Scientist: A histidine on a target loop meets a glutamate, a proline and a tyrosine of the antibody at once. The target is a cupin domain-containing protein from Microbulbifer, and the binder is an Fv.

Target: MSKHHIMFEHESASTIETVDAPDFTSHENMSGWKARAVEDAGIFMFQFEIDPGAVEYPIHTSDEAWLAYVVSGHGTLYAGDAGENRTEGITYGAGDFITFKPNTPHGWVNGDDKSLILLAKVSHSV

Starting design: VH: EVQLVQSGAEVKKPGSSVKVSCKASGYRSQMTLYSWVRQAPGQGLEWMGEIPVILGLTYYAQKFQGRVTITADESTSTAYMELSSLRSEDTAVYYCARSRPFPDEPPYWGQGTLVTVSS VL: NFMLTQPHSVSESPGKTVTISCTRSSGDIGSNPVQWYQQRPGSAPTTVIYRDNKRPSGVPDRFSGSIDSSSNSASLTISGLKTEDEADYYCQSHDSTTGDRVFGGGTKLTVL

Predicted complex (target, then binder):
Amino acid sequence: MSKHHIMFEHESASTIETVDAPDFTSHENMSGWKARAVEDAGIFMFQFEIDPGAVEYPIHTSDEAWLAYVVSGHGTLYAGDAGENRTEGITYGAGDFITFKPNTPHGWVNGDDKSLILLAKVSHSV
Amino acid sequence: EVQLVQSGAEVKKPGSSVKVSCKASGYRSQMTLYSWVRQAPGQGLEWMGEIPVILGLTYYAQKFQGRVTITADESTSTAYMELSSLRSEDTAVYYCARSRPFPDEPPYWGQGTLVTVSS
Amino acid sequence: NFMLTQPHSVSESPGKTVTISCTRSSGDIGSNPVQWYQQRPGSAPTTVIYRDNKRPSGVPDRFSGSIDSSSNSASLTISGLKTEDEADYYCQSHDSTTGDRVFGGGTKLTVL
Repeated sequence: MSKHHIMFEHESASTIETVDAPDFTSHENMSGWKARAVEDAGIFMFQFEIDPGAVEYPIHTSDEAWLAYVVSGHGTLYAGDAGENRTEGITYGAGDFITFKPNTPHGWVNGDDKSLILLAKVSHSV
Repeated sequence: EVQLVQSGAEVKKPGSSVKVSCKASGYRSQMTLYSWVRQAPGQGLEWMGEIPVILGLTYYAQKFQGRVTITADESTSTAYMELSSLRSEDTAVYYCARSRPFPDEPPYWGQGTLVTVSS
Repeated sequence: NFMLTQPHSVSESPGKTVTISCTRSSGDIGSNPVQWYQQRPGSAPTTVIYRDNKRPSGVPDRFSGSIDSSSNSASLTISGLKTEDEADYYCQSHDSTTGDRVFGGGTKLTVL
């Protein structure tokens, strides 16, 4: 069971609070893709867990910059155009970092192993 | 607790467009899905589309493809549905619903927005 | 899209049990989770069953959901009927081919 340990200062000493990490959930149109997120310390941290044989993640954009890290597994990251067409692809694997600048079309196809990918962006507080 | 507040009722002419807003308040999570469902007077529920915000994708019902645009603004926790080329049969109550992207808990529904299309 | 067919109306006496059917026209009913919504007149819908047979917090255990693969249908069963159960009921499922969410036509439940 994954945990979220929170350390914070209280009266000049450390205090630790521990809660369960969120469960992974999936969308029916994204078979084989599971996701969960934690938001804290000014960061939104998102995890994909991707099964072998998961459906292709279509070309899409985000208004925000994302930094990704491939914890395990491998696959192909596709560049795209405004018409949602693939233009070129690169392979990624465990240990790789990927930066998505804002409004950059991209898509994913998982390889033949289960993959775990972290993605993070700056948190927007209200 | 999460509350969804939709924009007020609108009266529109045929051929025009309407944009309905849906603002979420209370606890906020970026692992969220906004759905839009309408109900014409005396009729059943009809799914229009949804946006699983974190995925960067939007899904539209085949019937509304080309006429509906669904967006979300995460900085304001607000979803929008715009329906163009309005006709009298688009007169309906338009509901937004908010849930996690995966159906492991029930959605919360907004109060509904009546859109009347008449000359 | 497949269609979800519900009876137009059902009625039953207080204290009795009613079952509302939801038959899928093509593809397997068990391939996609089924939700059930209650809508009282003038109100927004509320969920009474999700993922075939799960009840949200606050929904009485006299509401239950089931799937029958042989008839390719889902069912909502309400036991111990109360007058407050009088409402319209809609089933809903996902069509994996189109990506659409499909509602049944709705069933008006009358408690006599």

Colleague: Every structure and binding effect here is a computed prediction, plausible but unmeasured. Numbering runs sequentially along each chain, without an antibody scheme.

Scientist: Light-chain Arg101, in CDR-L3, forms a salt bridge with target Glu28. Does R101V favour or disfavour complex formation?

Colleague: It is predicted to disfavour it strongly. No reliable pose emerges; valine may be too short to lie against Glu28. The start remains our baseline until something improves on it.

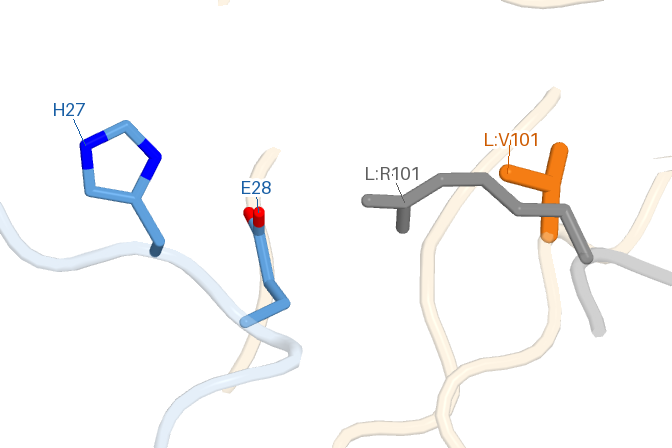
Light-chain R101V, old side chain gray and new orange, with target His27 and Glu28 in blue. The close-ups each come from a single predicted structure, whose polar contacts are dashed; the text counts only contacts that most of the models share.

Scientist: Heavy-chain Phe102, in CDR-H3, rests against target Thr25. Is predicted binding up, down or flat with F102Y?

Colleague: Down. The antibody's placement becomes uncertain, and perhaps the added hydroxyl is hard to accommodate.

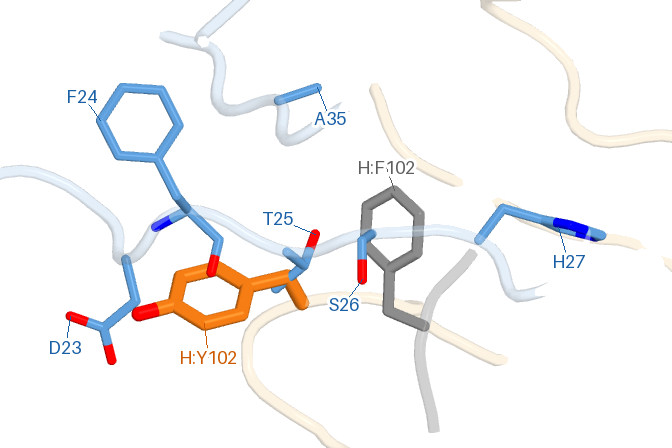
Heavy-chain F102Y overlaid on the baseline pose, near target Thr25, His27 and Ala35.

Scientist: Heavy-chain Leu55, in CDR-H2, touches target Phe48 and Tyr57, and its backbone hydrogen-bonds to Tyr57. Is L55D enhancing, neutral or detrimental?

Colleague: Severely detrimental to modelled affinity, with no dependable pose. Burying a carboxylate against aromatic rings is probably costly.

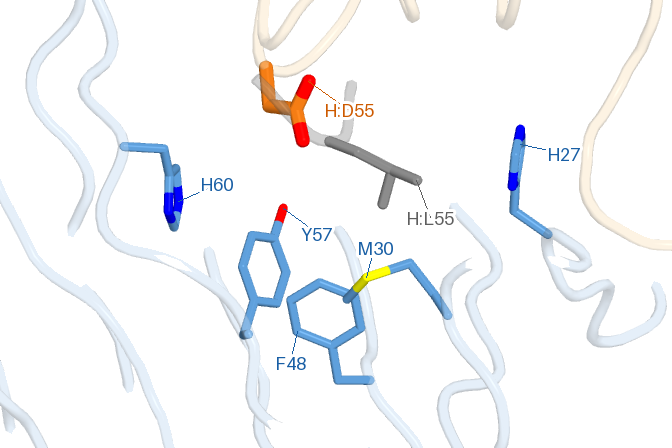
Heavy-chain L55D overlaid on the baseline pose, near target Phe48 and Tyr57.

Scientist: Heavy-chain Gln30, in CDR-H1, hydrogen-bonds to target Glu39 and Lys121 and touches Phe44. Does Q30L bind more tightly or loosely than the baseline?

Colleague: Far more loosely, by prediction, and its pose is doubtful. Leucine offers those charged residues no polar partner, which may be why.

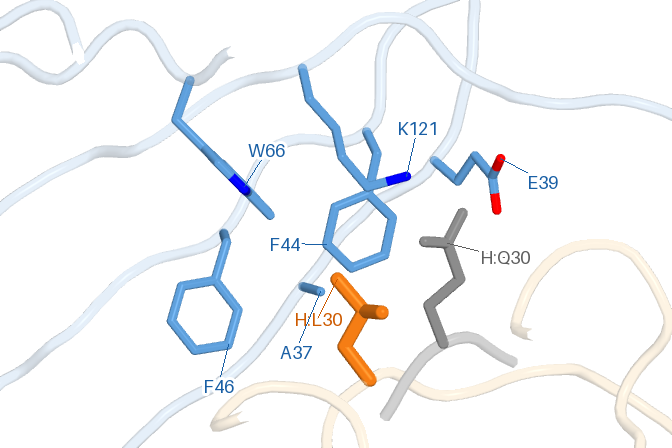
Heavy-chain Q30L overlaid on the baseline pose, near target Glu39, Phe44 and Lys121.

Scientist: Heavy-chain Q30F swaps that same hydrogen-bonding amide for a ring. Is complex formation favoured?

Colleague: Strongly disfavoured in the model, without a trustworthy pose. Any stacking on target Phe44 presumably cannot offset a nonpolar ring beside two charges.

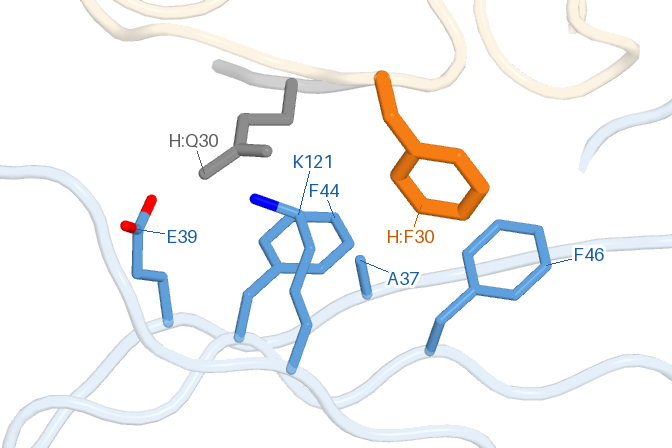
Heavy-chain Q30F overlaid on the baseline pose, near target Glu39, Phe44 and Lys121.

Scientist: Heavy-chain L55K replaces the leucine against target Phe48 and Tyr57. Up, down or flat?

Colleague: Predicted binding is far down, with no settled placement. Both charges fare badly, suggesting this patch prefers a hydrophobic partner.

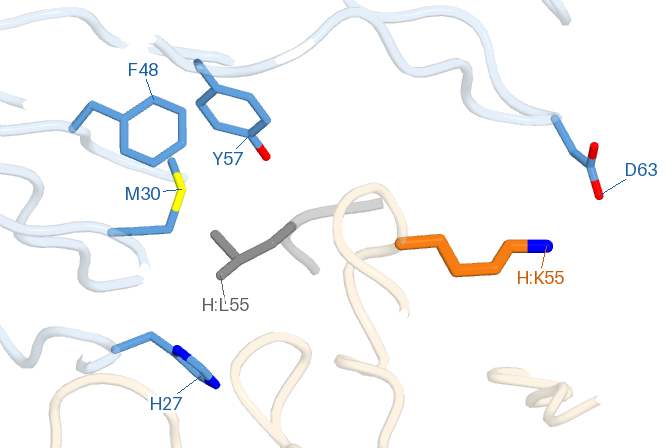
Heavy-chain L55K overlaid on the baseline pose, near target Phe48 and Tyr57.

Scientist: Heavy-chain Tyr59, in CDR-H2, lies against target His27 and Asn29. How would you classify Y59L?

Colleague: Highly detrimental to expected affinity. The pose is unreliable; leucine probably cannot replace a flat, polar-tipped ring along this loop.

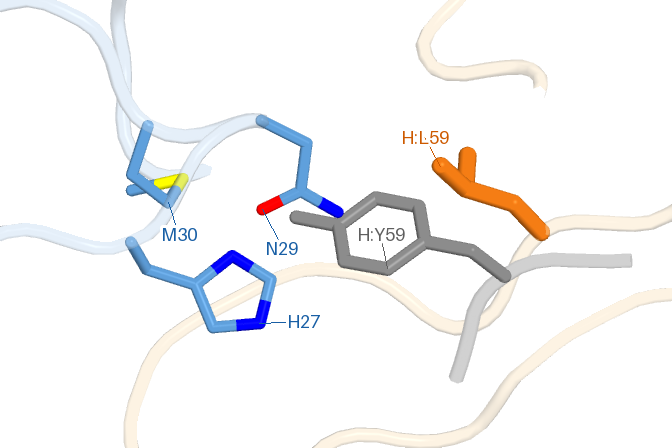
Heavy-chain Y59L with target His27, Asn29 and Met30.

Scientist: Light-chain Gly99, in CDR-L3, only grazes target Asn29. Is G99N tighter or looser?

Colleague: Much looser in the prediction, with no convincing pose. So faint a contact doesn't explain that, though the loop may need glycine's flexibility or small size.

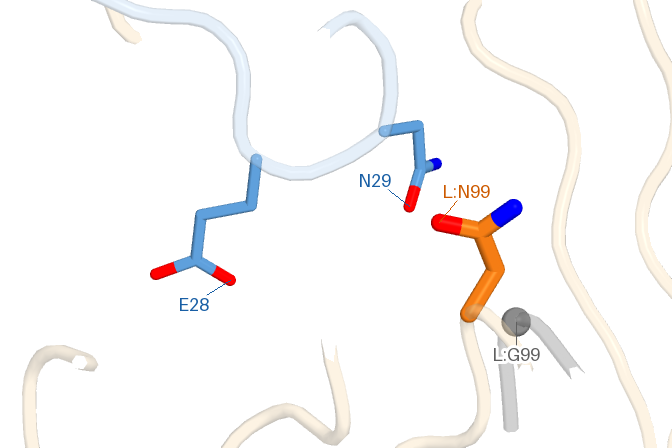
Light-chain G99N with target Glu28 and Asn29.

Scientist: Light-chain R101Y replaces the arginine paired with target Glu28. Is complex formation favoured or disfavoured?

Colleague: Favoured, as modelled, so this becomes the baseline. Tyrosine lies against Glu28, suggesting that reach and surface matter more than charge. Heavy-chain Glu50 also gains a hydrogen bond to target Asn29, while heavy-chain Phe102 adds a backbone hydrogen bond to target Thr25 and contact with Phe46.

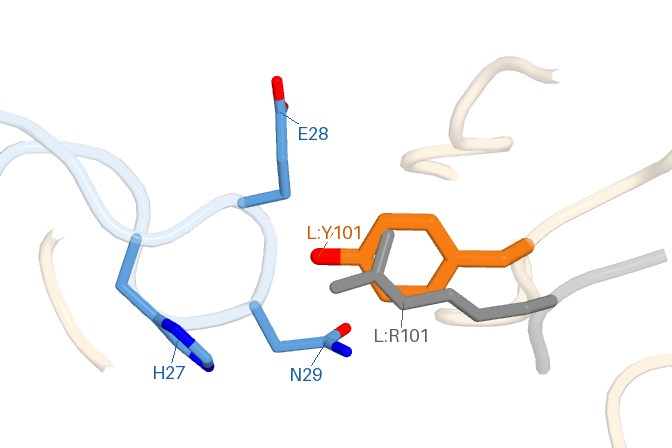
Light-chain R101Y with target His27, Glu28 and Asn29.

Scientist: Heavy-chain Pro101, in CDR-H3, hydrogen-bonds through its backbone to target His27. Up, down or flat for P101H?

Colleague: Predicted binding is about flat, so proline stays. Histidine finds no lasting contact. Heavy-chain Pro103 gains contact with target Thr25, while heavy-chain Gln30 loses its bond to target Glu39; such shifts may cancel.

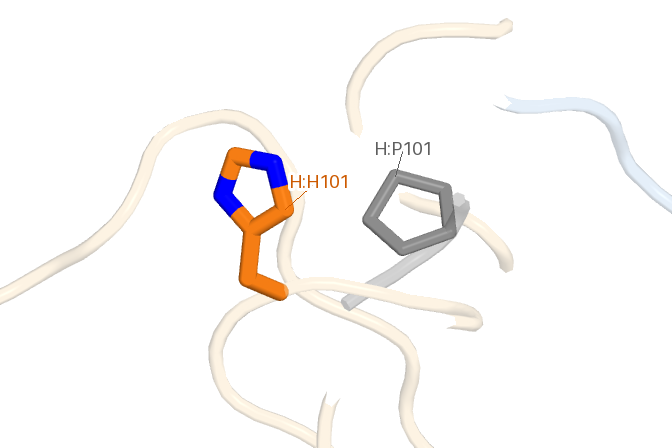
Heavy-chain P101H, with the baseline overlaid on the new pose and no target residue near enough to draw.

Scientist: Light-chain Pro33, in CDR-L1, touches target Glu28. Is P33V enhancing, neutral or detrimental?

Colleague: Detrimental to computed affinity. Valine keeps that contact and adds a backbone hydrogen bond to Glu28, but heavy-chain Gln30 and Phe102 lose their bonds to target Glu39 and Thr25, respectively. Proline's rigidity may help align the wider interface.

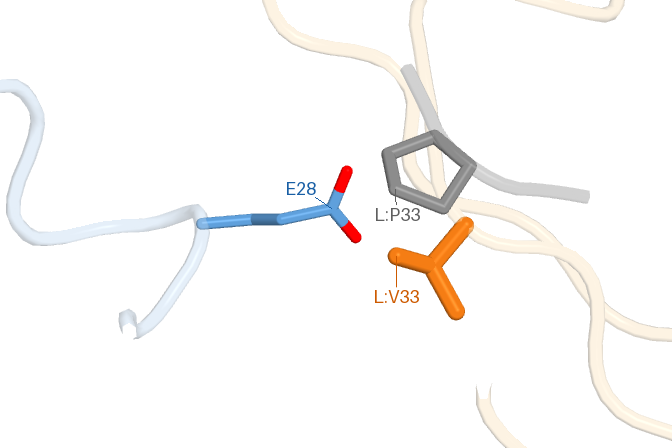
Light-chain P33V with target Glu28.

Scientist: In this baseline, heavy-chain Gln30 bonds to target Glu39 and Lys121 and touches Phe44 and His124. Is Q30R tighter or looser?

Colleague: Neither; it is expected to bind about as well, and glutamine stays. Arginine lies against Phe44 and Lys121, loses both hydrogen bonds and brings like charges together. The contacts don't explain that tolerance.

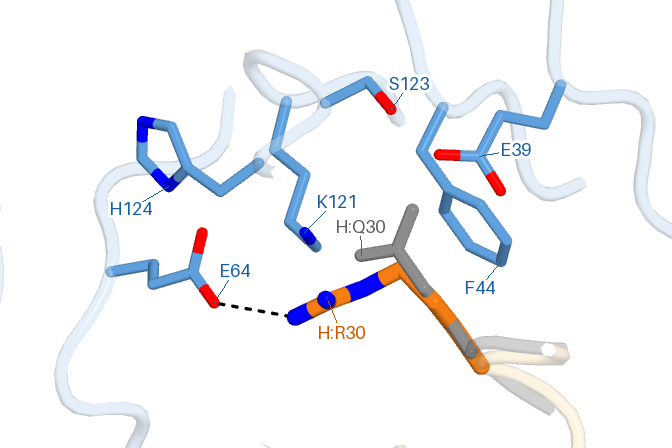
Heavy-chain Q30R with target Glu39, Phe44 and Lys121.

Scientist: Heavy-chain Q30N shortens the side chain bridging target Glu39 and Lys121. Favoured or disfavoured?

Colleague: The prediction favours it, and it joins light-chain R101Y in the baseline. Asparagine keeps both hydrogen bonds and touches target Phe44 and Lys121; a shorter amide may be easier to hold in place. Heavy-chain framework Glu74 also no longer sits near target Asp63 and Glu64, possibly easing repulsion.

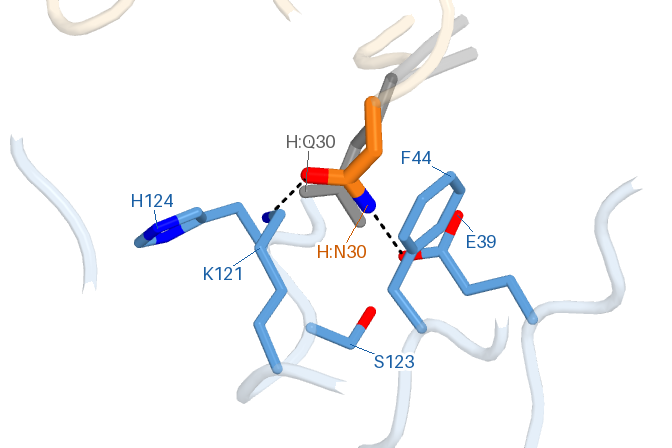
Heavy-chain Q30N with target Glu39, Phe44 and Lys121.

Scientist: Heavy-chain N30L replaces that doubly bonded asparagine with a similarly sized hydrocarbon. Up, down or flat?

Colleague: Modelled binding is down. Leucine still touches target Phe44 and Lys121 but makes neither hydrogen bond, so shape alone seems insufficient.

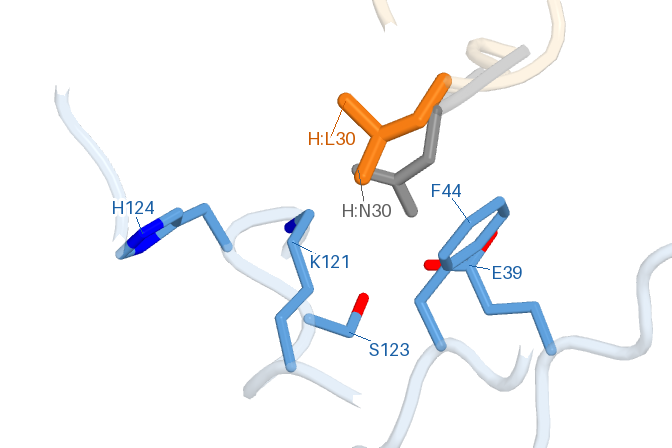
Heavy-chain N30L with target Glu39, Phe44 and Lys121.

Scientist: How would you classify heavy-chain N30Y, replacing the same partner of target Glu39 and Lys121?

Colleague: Detrimental to predicted affinity. Tyrosine touches target Phe44 and hydrogen-bonds to Lys121 and the His124 backbone, but misses Glu39. A bulky ring apparently suits this spot less than a compact amide.

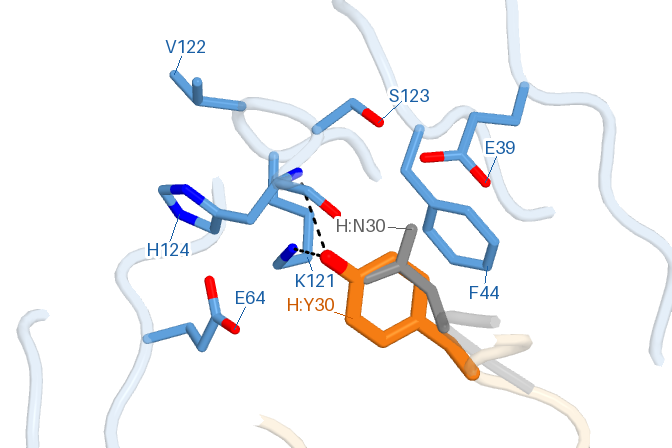
Heavy-chain N30Y with target Glu39, Phe44, Lys121 and His124.

Scientist: Light-chain His94, in CDR-L3, touches target Glu28 and Asn29 and hydrogen-bonds to the latter. Does H94N bind more tightly or loosely?

Colleague: Far more loosely, the model suggests, with no credible pose. Asparagine can hydrogen-bond but may lack the ring's reach and surface.

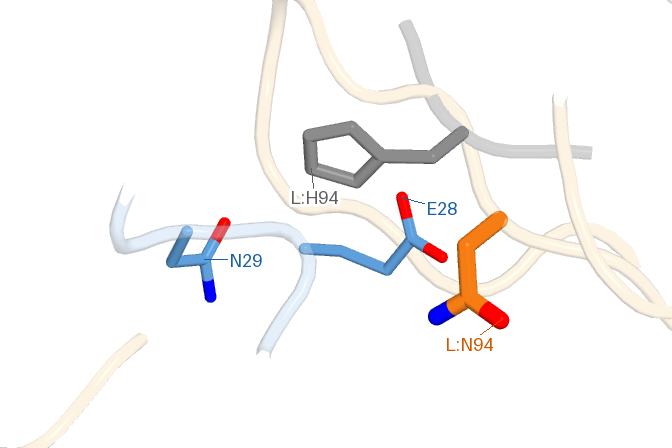
Light-chain H94N with target Glu28 and Asn29.

Scientist: Heavy-chain P101V replaces the proline whose backbone bonds to target His27. Is complex formation favoured or disfavoured?

Colleague: Favoured in the prediction, so this substitution is kept. Valine rests against His27, which may outweigh losses elsewhere, including heavy-chain Pro52's contact with that histidine and heavy-chain Phe102's backbone bond to target Thr25.

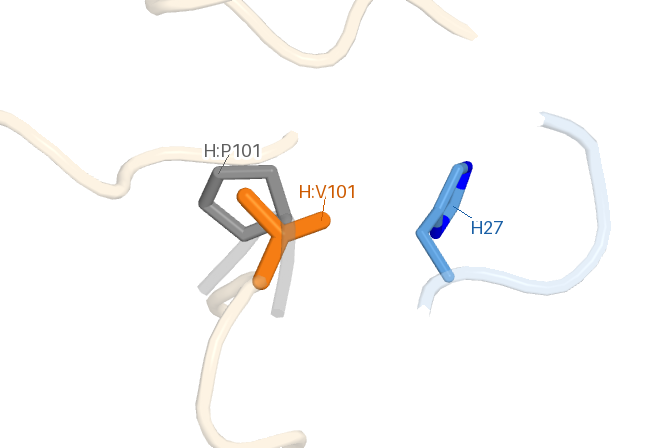
Heavy-chain P101V with target His27.

Scientist: Which design ranks highest overall?

Colleague: Heavy-chain Q30N/P101V with light-chain R101Y. It is predicted to bind far better than the start, through a confidently modelled interface.

Its sequence: VH: EVQLVQSGAEVKKPGSSVKVSCKASGYRSNMTLYSWVRQAPGQGLEWMGEIPVILGLTYYAQKFQGRVTITADESTSTAYMELSSLRSEDTAVYYCARSRVFPDEPPYWGQGTLVTVSS VL: NFMLTQPHSVSESPGKTVTISCTRSSGDIGSNPVQWYQQRPGSAPTTVIYRDNKRPSGVPDRFSGSIDSSSNSASLTISGLKTEDEADYYCQSHDSTTGDYVFGGGTKLTVL

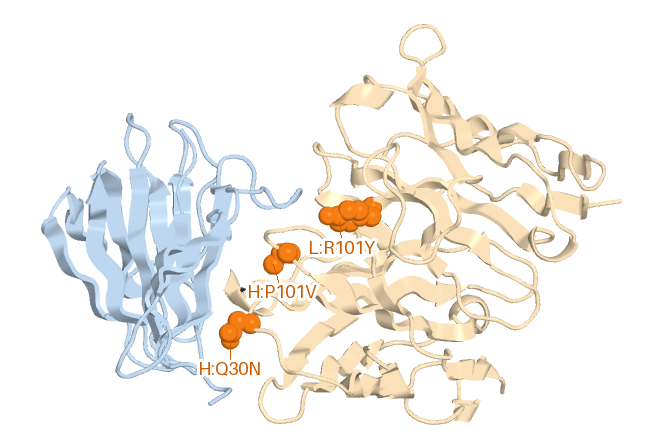
The whole final complex, target pale blue and binder pale orange, with side chains that differ from the start as orange spheres.

Scientist: What does this target want from a binder?

Colleague: Along the target loop from Thr25 to Asn29, the predictions favour close packing, largely by rings: heavy-chain Tyr59, Val101 and Phe102, and light-chain Pro33, His94 and Tyr101. Heavy-chain Glu50 and the light-chain Gly99 backbone add hydrogen bonds.

Against target Phe44, Phe46, Phe48, Tyr57 and Trp66, they favour hydrophobic side chains, supplied by heavy-chain Met31, Ile54, Leu55 and Leu57, though only Leu55 is varied here. Between target Glu39 and Lys121, they prefer a short amide at heavy-chain position 30.

On the heavy chain, they argue against charge at 55, nonpolar or aromatic residues at 30, leucine at 59 and an added hydroxyl at 102. On the light chain, they disfavour valine at 33 or 101 and asparagine at 94 or 99.